The target is a methyltransferase domain-containing protein from Gammaproteobacteria, or possibly one domain of it: MPASKANEIRTRGITILQKSHPDIRRLRREAHIPSIHGNKVWNSSFVVMDYLKRHRPPEGSRHMDIGCGWGVLAVYSAKRLGLDVTAVDADPDVFPYLDLHAERNGVTITTRRARFERLTRKQMQGVHTITGADVCFWDELTPVLFKLIRRALSAGVQQIIIADPGRAPFYALAEQCIERFDARLEERRTSKPRPASADLLIIEPPR

The starting binder has this sequence: MRLRITRVLRYGDRLYVTVRSRRSRIVVSVRRSRDGRDWLIRILHFRRGGRTFPRVRPRQRPRYRRVARVVRRYLRR

Co-folded model of the target and the binder:
């Protein structure tokens, strides 16, 4: 069997279905709102996967993926890193796509519909790692995500990684986190399925 | 190798400026000083070759001065 098809991406030990895939087309006919990106570009997610592979959370630890979308990063985290994943998004129309990817990859992922403002400190207690890929895309999201990050750190979260292609509200968030939480900002690159890069905001409090 | 500005982004009273050479990418934040007479420039991140530096180390201060000069010249136009 071919390693990949025009309607699938197979990389890093996971399968990602593209918009041309019959199962994706069926979901689009059934869902009244497709994802905001017709052909999803997963570059930030791939960069986070590579970072986590080299900076691995404890196996079985709790992982929250915020702004999970179709669940590509969540599926990787569950399947390849052995993490206990909760995938969070404000748009419930993404969850059928996430469920399809979880099923296709043989993993179980807990889903939660929530806006970033509504994720409480209590809901983040016991979470080891929080990731968010491509989540800081509007100016208004900068203070929202800053406050979420502050709550997460106060809840004891050990690792927070926010990835972005380099938009203005993300740099504003990163600057504030560098000042307040001793965060760092790193450009990271990936080669598969195609060469790409993203900026990672990395927050790891002292133990 | 020459430094050039490749992108300027605005967020409120801040600019986020990307400065590149062939081997490096540097992101800085830029804001006006309180008295409005100068530009405050901070390196948020730079990468040279395959290595990423979250902060400017003492031996890299000449690079900061070159980056700041390029950014200040751009802002005067």
């Amino acid at each position: 069997m071919p390693a990949s098809k025009a309607n699938e991406i197979r990389t890093r030990g996971i399968t990602i279905l593209q918009k041309s895939h019959p199962d994706i087309r069926r979901l689009r006919r059934e869902a009244h709102i497709p994802s905001i990106h017709g052909n999803k570009v997963w570059n930030s997610s791939f960069v986070v996967m590579d970072y986590l592979k080299r900076h691995r959370p404890p196996e079985g630890s709790r992982h929250m993926d915020i702004g999970c979308g179709w669940g590509v990063l969540a599926v990787y985290s569950a399947k390849r890193l052995g993490l206990d994943v909760t995938a969070v998004d404000a748009d419930p129309d993404v969850f059928p796509y996430l469920d399809l990817h979880a099923e296709r990859n043989g993993v179980t992922i807990t889903t939660r519909r929530a806006r970033f403002e509504r994720l409480t400190r209590k809901q983040m207690q016991g979470v080891h790692t929080i990731t968010g890929a491509d989540v800081c895309f509007w100016d208004e999201l900068t203070p929202v995500l800053f406050k979420l990050i502050r709550r997460a750190l106060s809840a004891g979260v050990q690792q927070i990684i926010i990835a972005d292609p380099g938009r203005a509200p993300f740099y504003a968030l990163a600057e504030q986190c560098i000042e307040r939480f001793d965060a760092r900002l790193e450009e990271r690159r990936t080669s598969k399925p195609r060469p790409a890069s993203a900026d990672l905001l990395i927050i790891e409090p002292p133990r | 190798m020459r430094l050039r500005i490749t992108r300027v982004l605005r967020y409120g009273d801040r600019l986020y400026v990307t400065v590149r050479s062939r081997r490096s990418r540097i992101v800085v934040s830029v804001r006006r000083s309180r008295d409005g007479r100068d530009w405050l420039i901070r390196i948020l991140h730079f990468r040279r070759g395959g290595r990423t530096f979250p902060r400017v180390r003492p031996r890299q201060r000449p690079r900061y001065r070159r980056v700041a000069r390029v950014v200040r010249r751009y802002l005067r136009r």

The binder's strands lie against a target helix carrying A168, Y171, A172, E175 and E179, and a target strand running from R184 to R189. D139, T142 and the loop around G166 also contribute. Residues numbered up to 77 are the binder's here, and higher numbers are the target's. Every structure and binding effect described is computed, not measured. Each mutant is compared with the parent sequence, the best design so far.

The first mutant is L9->M/Y16->R/R47->Q. L9 rests on R167, A168 and Y171; Y16 covers Y171 and A172 and hydrogen-bonds to E175; R47 forms a salt bridge with E187. It is a much poorer predicted binder, with no reliable placement on the target. Losing both an aromatic ring and a charge pair may be responsible.

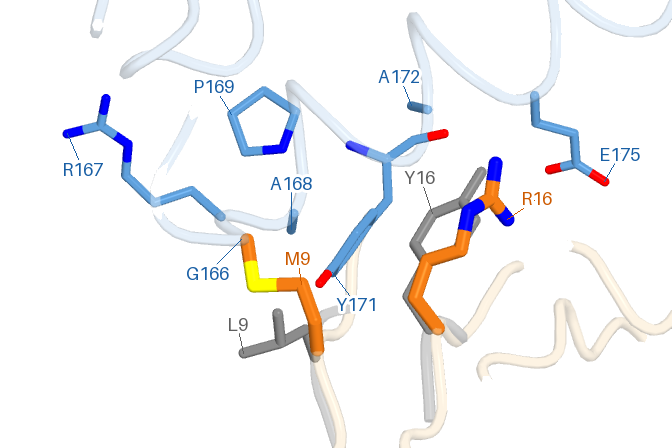
L9->M and Y16->R laid onto the parent's pose near A168, Y171 and E175, with old side chains gray, new ones orange and target residues blue. In every panel, a dashed line is a polar contact in that particular model; some don't hold up in repeat predictions, and the text doesn't count them.

R14->M/L44->F/R47->K alters the salt bridges from R14 to E175 and R47 to E187, along with L44, which lies against E175. These edits are predicted to weaken binding. K47 keeps its bridge and F44 reaches Y171 and L185, but M14 only grazes E175, so that lost charge pair may be the cost.

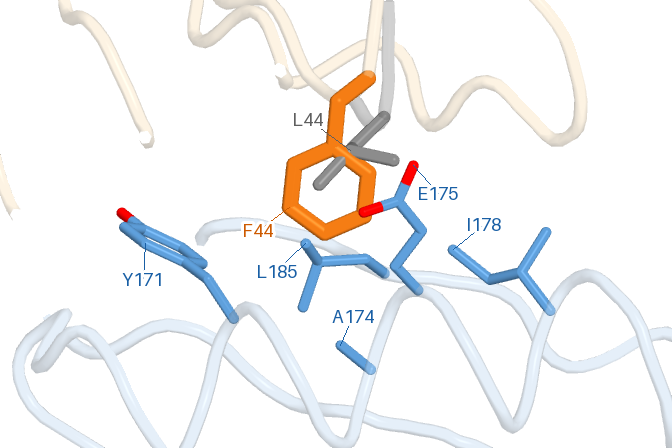
L44->F near Y171, E175 and L185.

Next comes L9->M/Y11->D/P54->S. Besides L9's contacts, this involves Y11, which hydrogen-bonds to T142 and the D139 backbone while covering A168, P169 and A172, and P54, which touches R184. The predicted effect is strongly deleterious. M9 keeps leucine's partners and S54 lets go. D11 gives up most of tyrosine's contacts and puts negative charge beside D139, making it the likeliest cause.

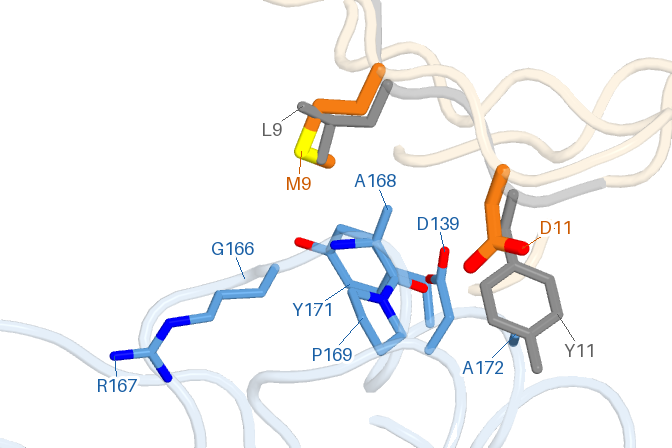
Y11->D and L9->M near D139, A168 and Y171.

Y16->F/V27->F/R42->H removes the hydroxyl that bonds to E175, enlarges a residue lying on Y171, and replaces E179's salt-bridge partner. Predicted binding weakens sharply. Both phenylalanines pack against Y171, but the two polar links vanish, as does R25's hydrogen bond to Y171. Extra hydrophobic bulk apparently cannot replace them.

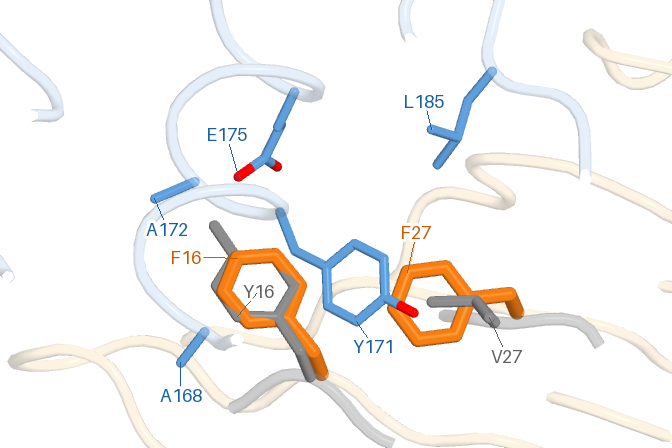
Y16->F and V27->F near Y171, E175 and L185.

In S29->A/T52->N/R57->T, S29 hydrogen-bonds to E175, T52 touches E186 and bonds to the E187 backbone, and R57 has no lasting contact. This is a better predicted binder and becomes the parent sequence. A29 rests on E175, and N52 keeps threonine's contacts. Y16 now also packs against E175, L44 reaches I178, and R47 bonds to the E187 backbone. The fit may be closer overall, though no edit can be credited alone.

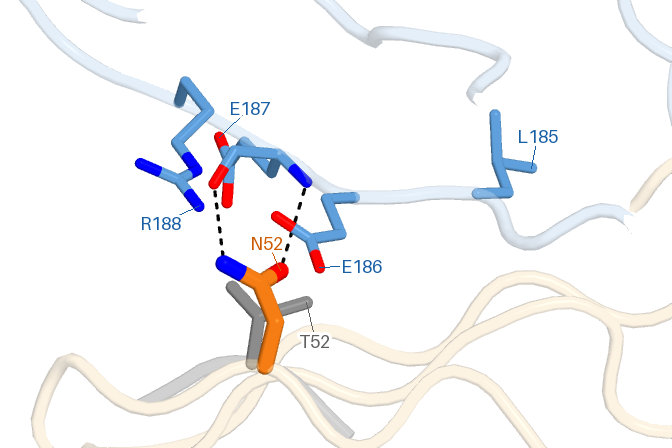
T52->N beside E186 and E187.

L9->V/V28->F/H45->N shortens the leucine on R167, A168 and Y171, changes the noncontacting V28, and replaces a histidine touching L185 and E187. The result is predicted to be neutral, so the parent stays. V9 loses R167, while N45 loses E187 but bonds to the L185 backbone. Elsewhere, a new R20–E187 bridge may help offset the lost Y11–T142 and R55–D182 links.

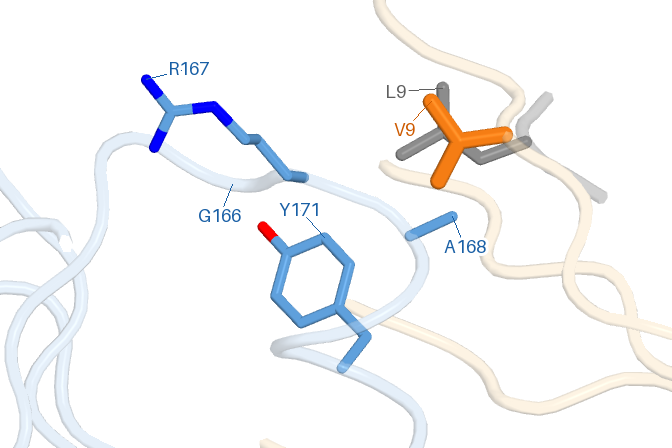
L9->V near R167, A168 and Y171.

L9->V/R47->Y/R55->K combines the same shortening with edits to the arginines that pair with E187 and D182. The mutant is a poorer predicted binder. V9 touches only A168, Y47 only R189, and K55 nothing consistently. Since the previous mutant tolerated both valine and the loss of the D182 bridge, suspicion falls on R47's lost hold on E187.

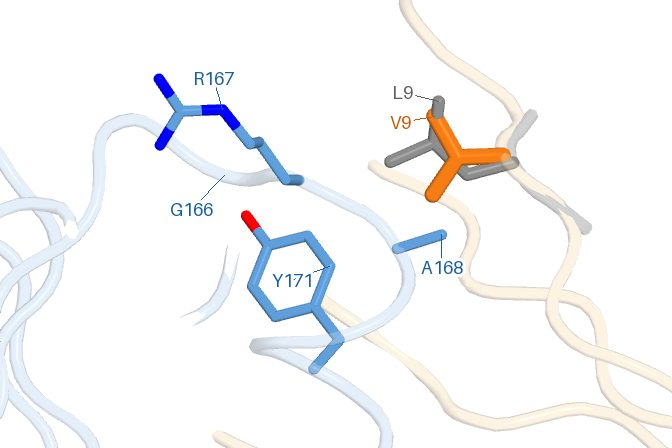
L9->V in this mutant, near A168 and Y171.

R7->N/Y16->M/L44->Y changes R7, which hydrogen-bonds to the G166 backbone, and two residues lying on the target helix: Y16 over Y171, A172 and E175, and L44 over E175 and I178. This is predicted to weaken binding greatly, and the model finds no convincing complex. Methionine offers neither tyrosine's ring nor its hydroxyl, which may contribute.

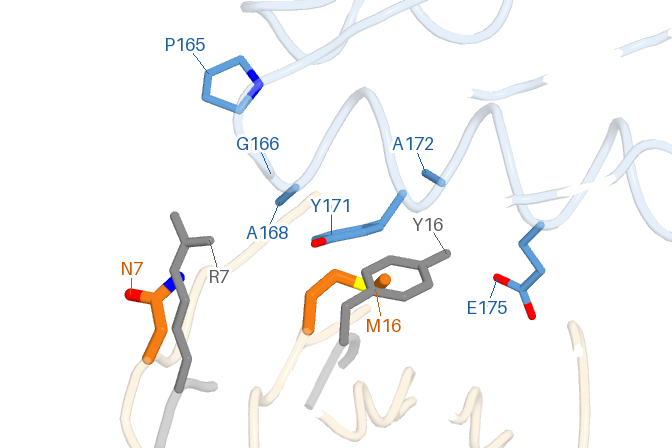
Y16->M and R7->N near G166, Y171 and E175.

With L9->P/Y16->T/L44->M, all three edits fall on residues that pack along the helix between A168 and I178. The combination is predicted to be severely deleterious, leaving the binder's position uncertain. Proline lacks the backbone NH used in strand pairing, and threonine is probably too short to do tyrosine's job.

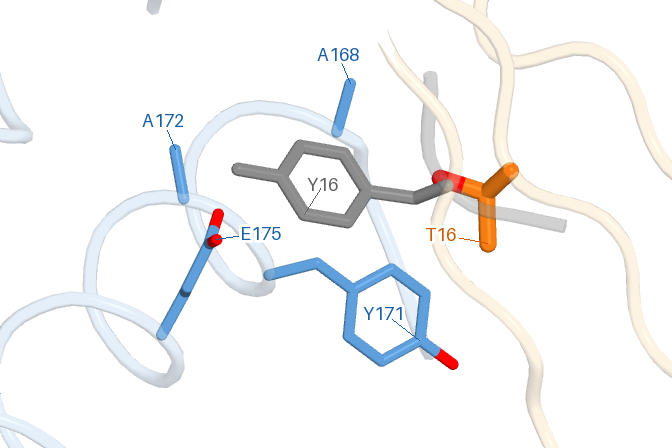
Y16->T laid onto the parent's pose near Y171, A172 and E175.

Of the residues edited in R7->Q/I43->V/R77->Q, only R7 holds the target, through G166. Predicted binding is essentially unchanged. Q7 merely brushes G166 and Y171, suggesting that the hydrogen bond is dispensable. The R47 and R55 salt bridges also disappear, but R20 pairs with E187, perhaps compensating.

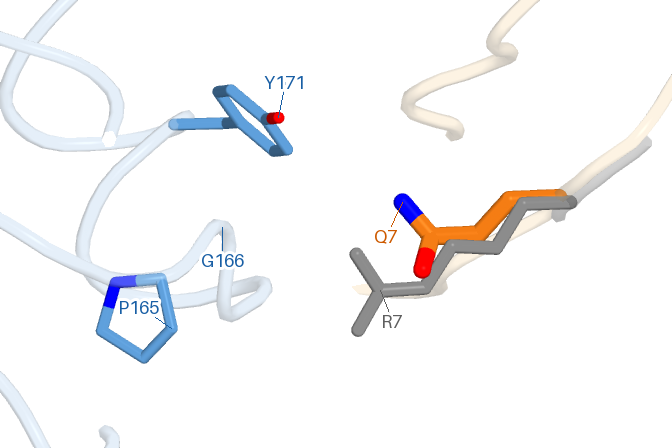
R7->Q near P165, G166 and Y171.

Y11->L/Y16->E/R55->I replaces both tyrosines that flank A172, as well as the partner of D182. This is a far poorer predicted binder, without a dependable pose. Leucine cannot make Y11's hydroxyl bonds, and E16 would probably repel E175.

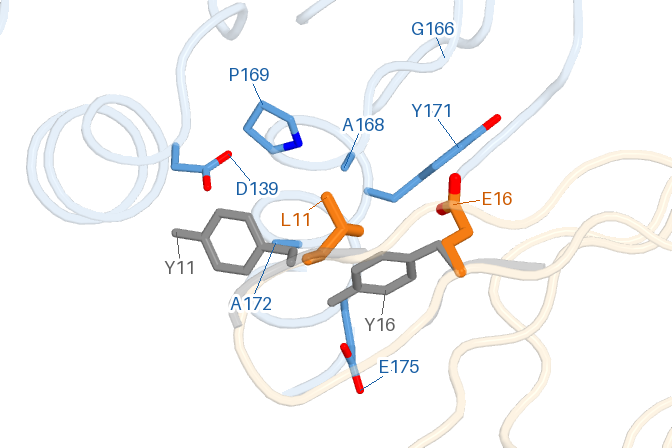
Y11->L and Y16->E laid onto the parent's pose near D139, A172 and E175.

L9->V/A68->K/V70->L trims the leucine on R167, A168 and Y171 and edits two noncontacting residues in the binder's helix. The edits are predicted to be neutral. V9 retains A168 and Y171, which seems sufficient. Again Y11 loses its bond to T142 and R20 gains a bridge to E187.

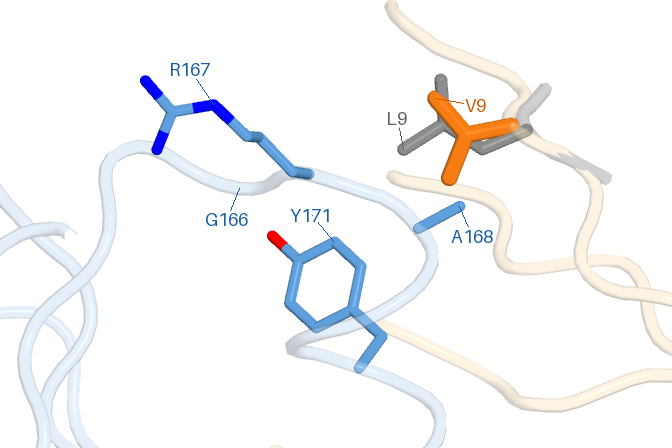
L9->V beside A168 and Y171.

In R10->H/R25->Q/R42->L, R10 only skims A168, R25 bridges E187 and D199 and hydrogen-bonds to Y171, and R42 pairs with E179. Binding is predicted to weaken. H10 remains marginal, Q25 keeps just a hydrogen bond to E187, and L42 hardly reaches E175. Removing positive charge from this acidic surface is the likely reason.

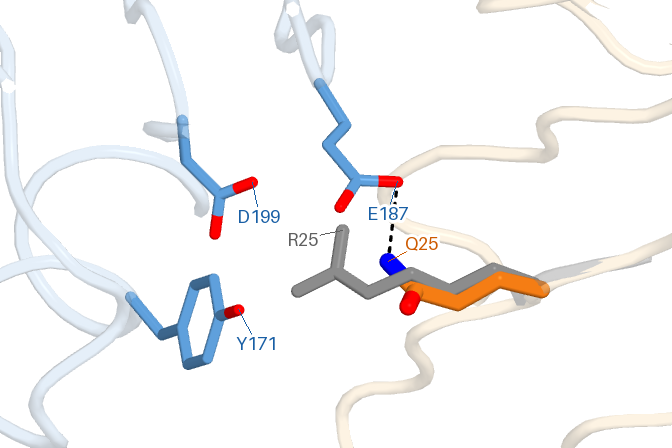
R25->Q near Y171, E187 and D199.

L9->M/P54->G/R55->K revisits the leucine beside A168 and the loop that touches R184 and D182. It is neither a better nor a poorer predicted binder. M9 preserves leucine's contacts while G54 and K55 make no lasting ones, so those loop contacts appear optional. This also strengthens the case against D11 in the third mutant.

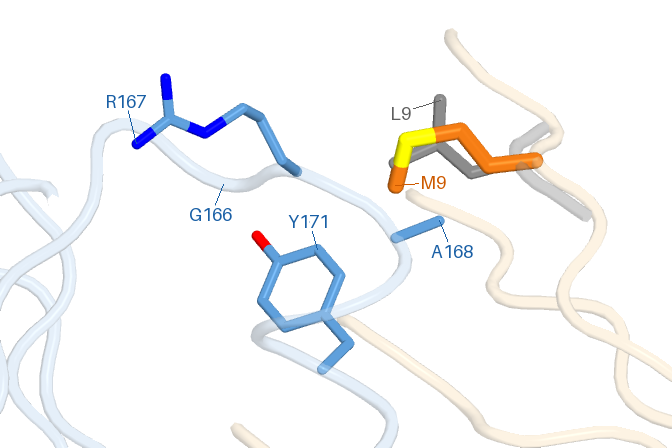
L9->M near R167, A168 and Y171.

T18->I/H45->G/R48->Q changes two residues without stable target contacts and removes the histidine side chain from L185 and E187. It is predicted to strengthen binding and becomes the parent sequence. I18 packs against Y171, G45 scarcely meets L185, and Q48 stays free. V27 gains L185, while L9 loses R167. Fuller hydrophobic cover of Y171 and L185 is a plausible explanation, though the edits are not tested separately.

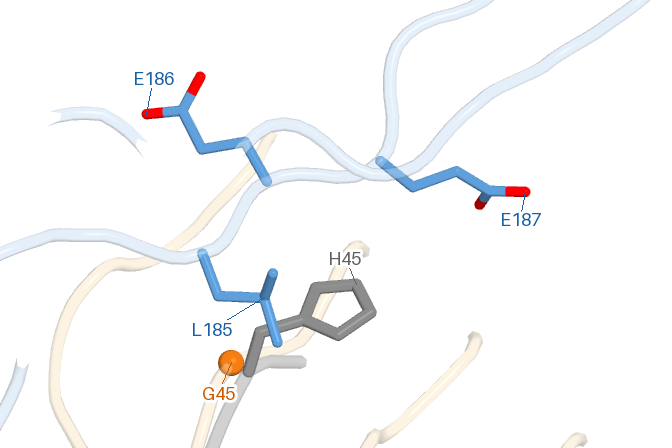
H45->G near L185, E186 and E187.

R7->Q/S33->T/L40->I replaces the arginine bonded to G166 and two residues with no steady part in the interface. The predicted effect is neutral. None of the new residues holds the target, again suggesting that R7 matters little.

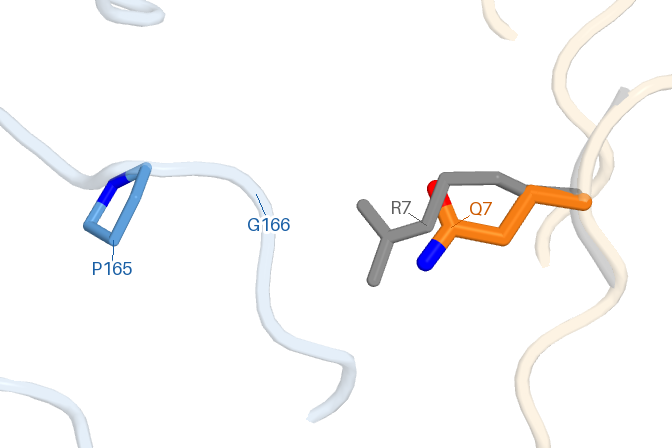
R7->Q near P165 and G166.

I18->L/V27->E/A29->V edits I18 on Y171, V27 on Y171 and L185, and A29 on E175. Predicted binding is much weaker, and no trustworthy pose emerges. Glutamate would put charge into a hydrophobic patch, and valine may crowd E175, but either explanation is an inference.

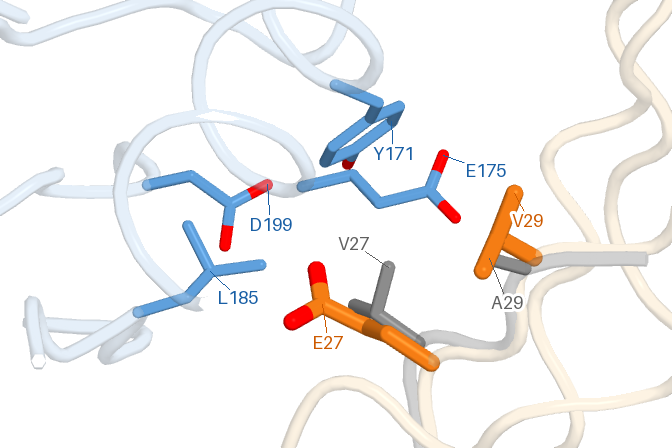
V27->E and A29->V laid onto the parent's pose near Y171, E175 and L185.

The best design carries T18->I/S29->A/H45->G/R48->Q/T52->N/R57->T. It is a better predicted binder than the start, with a confidently modelled interface: MRLRITRVLRYGDRLYVIVRSRRSRIVVAVRRSRDGRDWLIRILGFRQGGRNFPRVTPRQRPRYRRVARVVRRYLRR

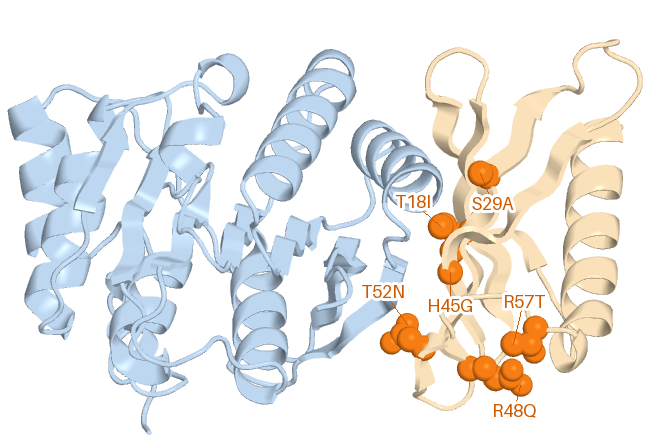
The final complex, with the target pale blue, the binder pale orange and side chains that differ from the start as orange spheres.

For this target, the predictions favor hydrophobic cover around Y171, edged with hydrogen bonds and positive charges. Tyrosines at binder positions 11 and 16 supply both packing and polar contacts, toward D139 and T142 on one side and E175 on the other. Every mutant replacing either is a much poorer predicted binder, although each carries other edits too. Aliphatic residues suit the packing positions: leucine, methionine or valine at 9, and in the best design I18, V27, A29 and L44.

The surrounding acidic residues favor basic partners: R14 for E175, R42 for E179, R31 for both, R25 for E187 and D199, and R47 for E187. N52 adds a bond to the E187 backbone. Positions 7, 45, 54 and 55 appear more forgiving. The predictions argue against acidic side chains near D139, E175 or the Y171 patch, proline in the strand at position 9, and trading salt bridges for hydrophobic bulk.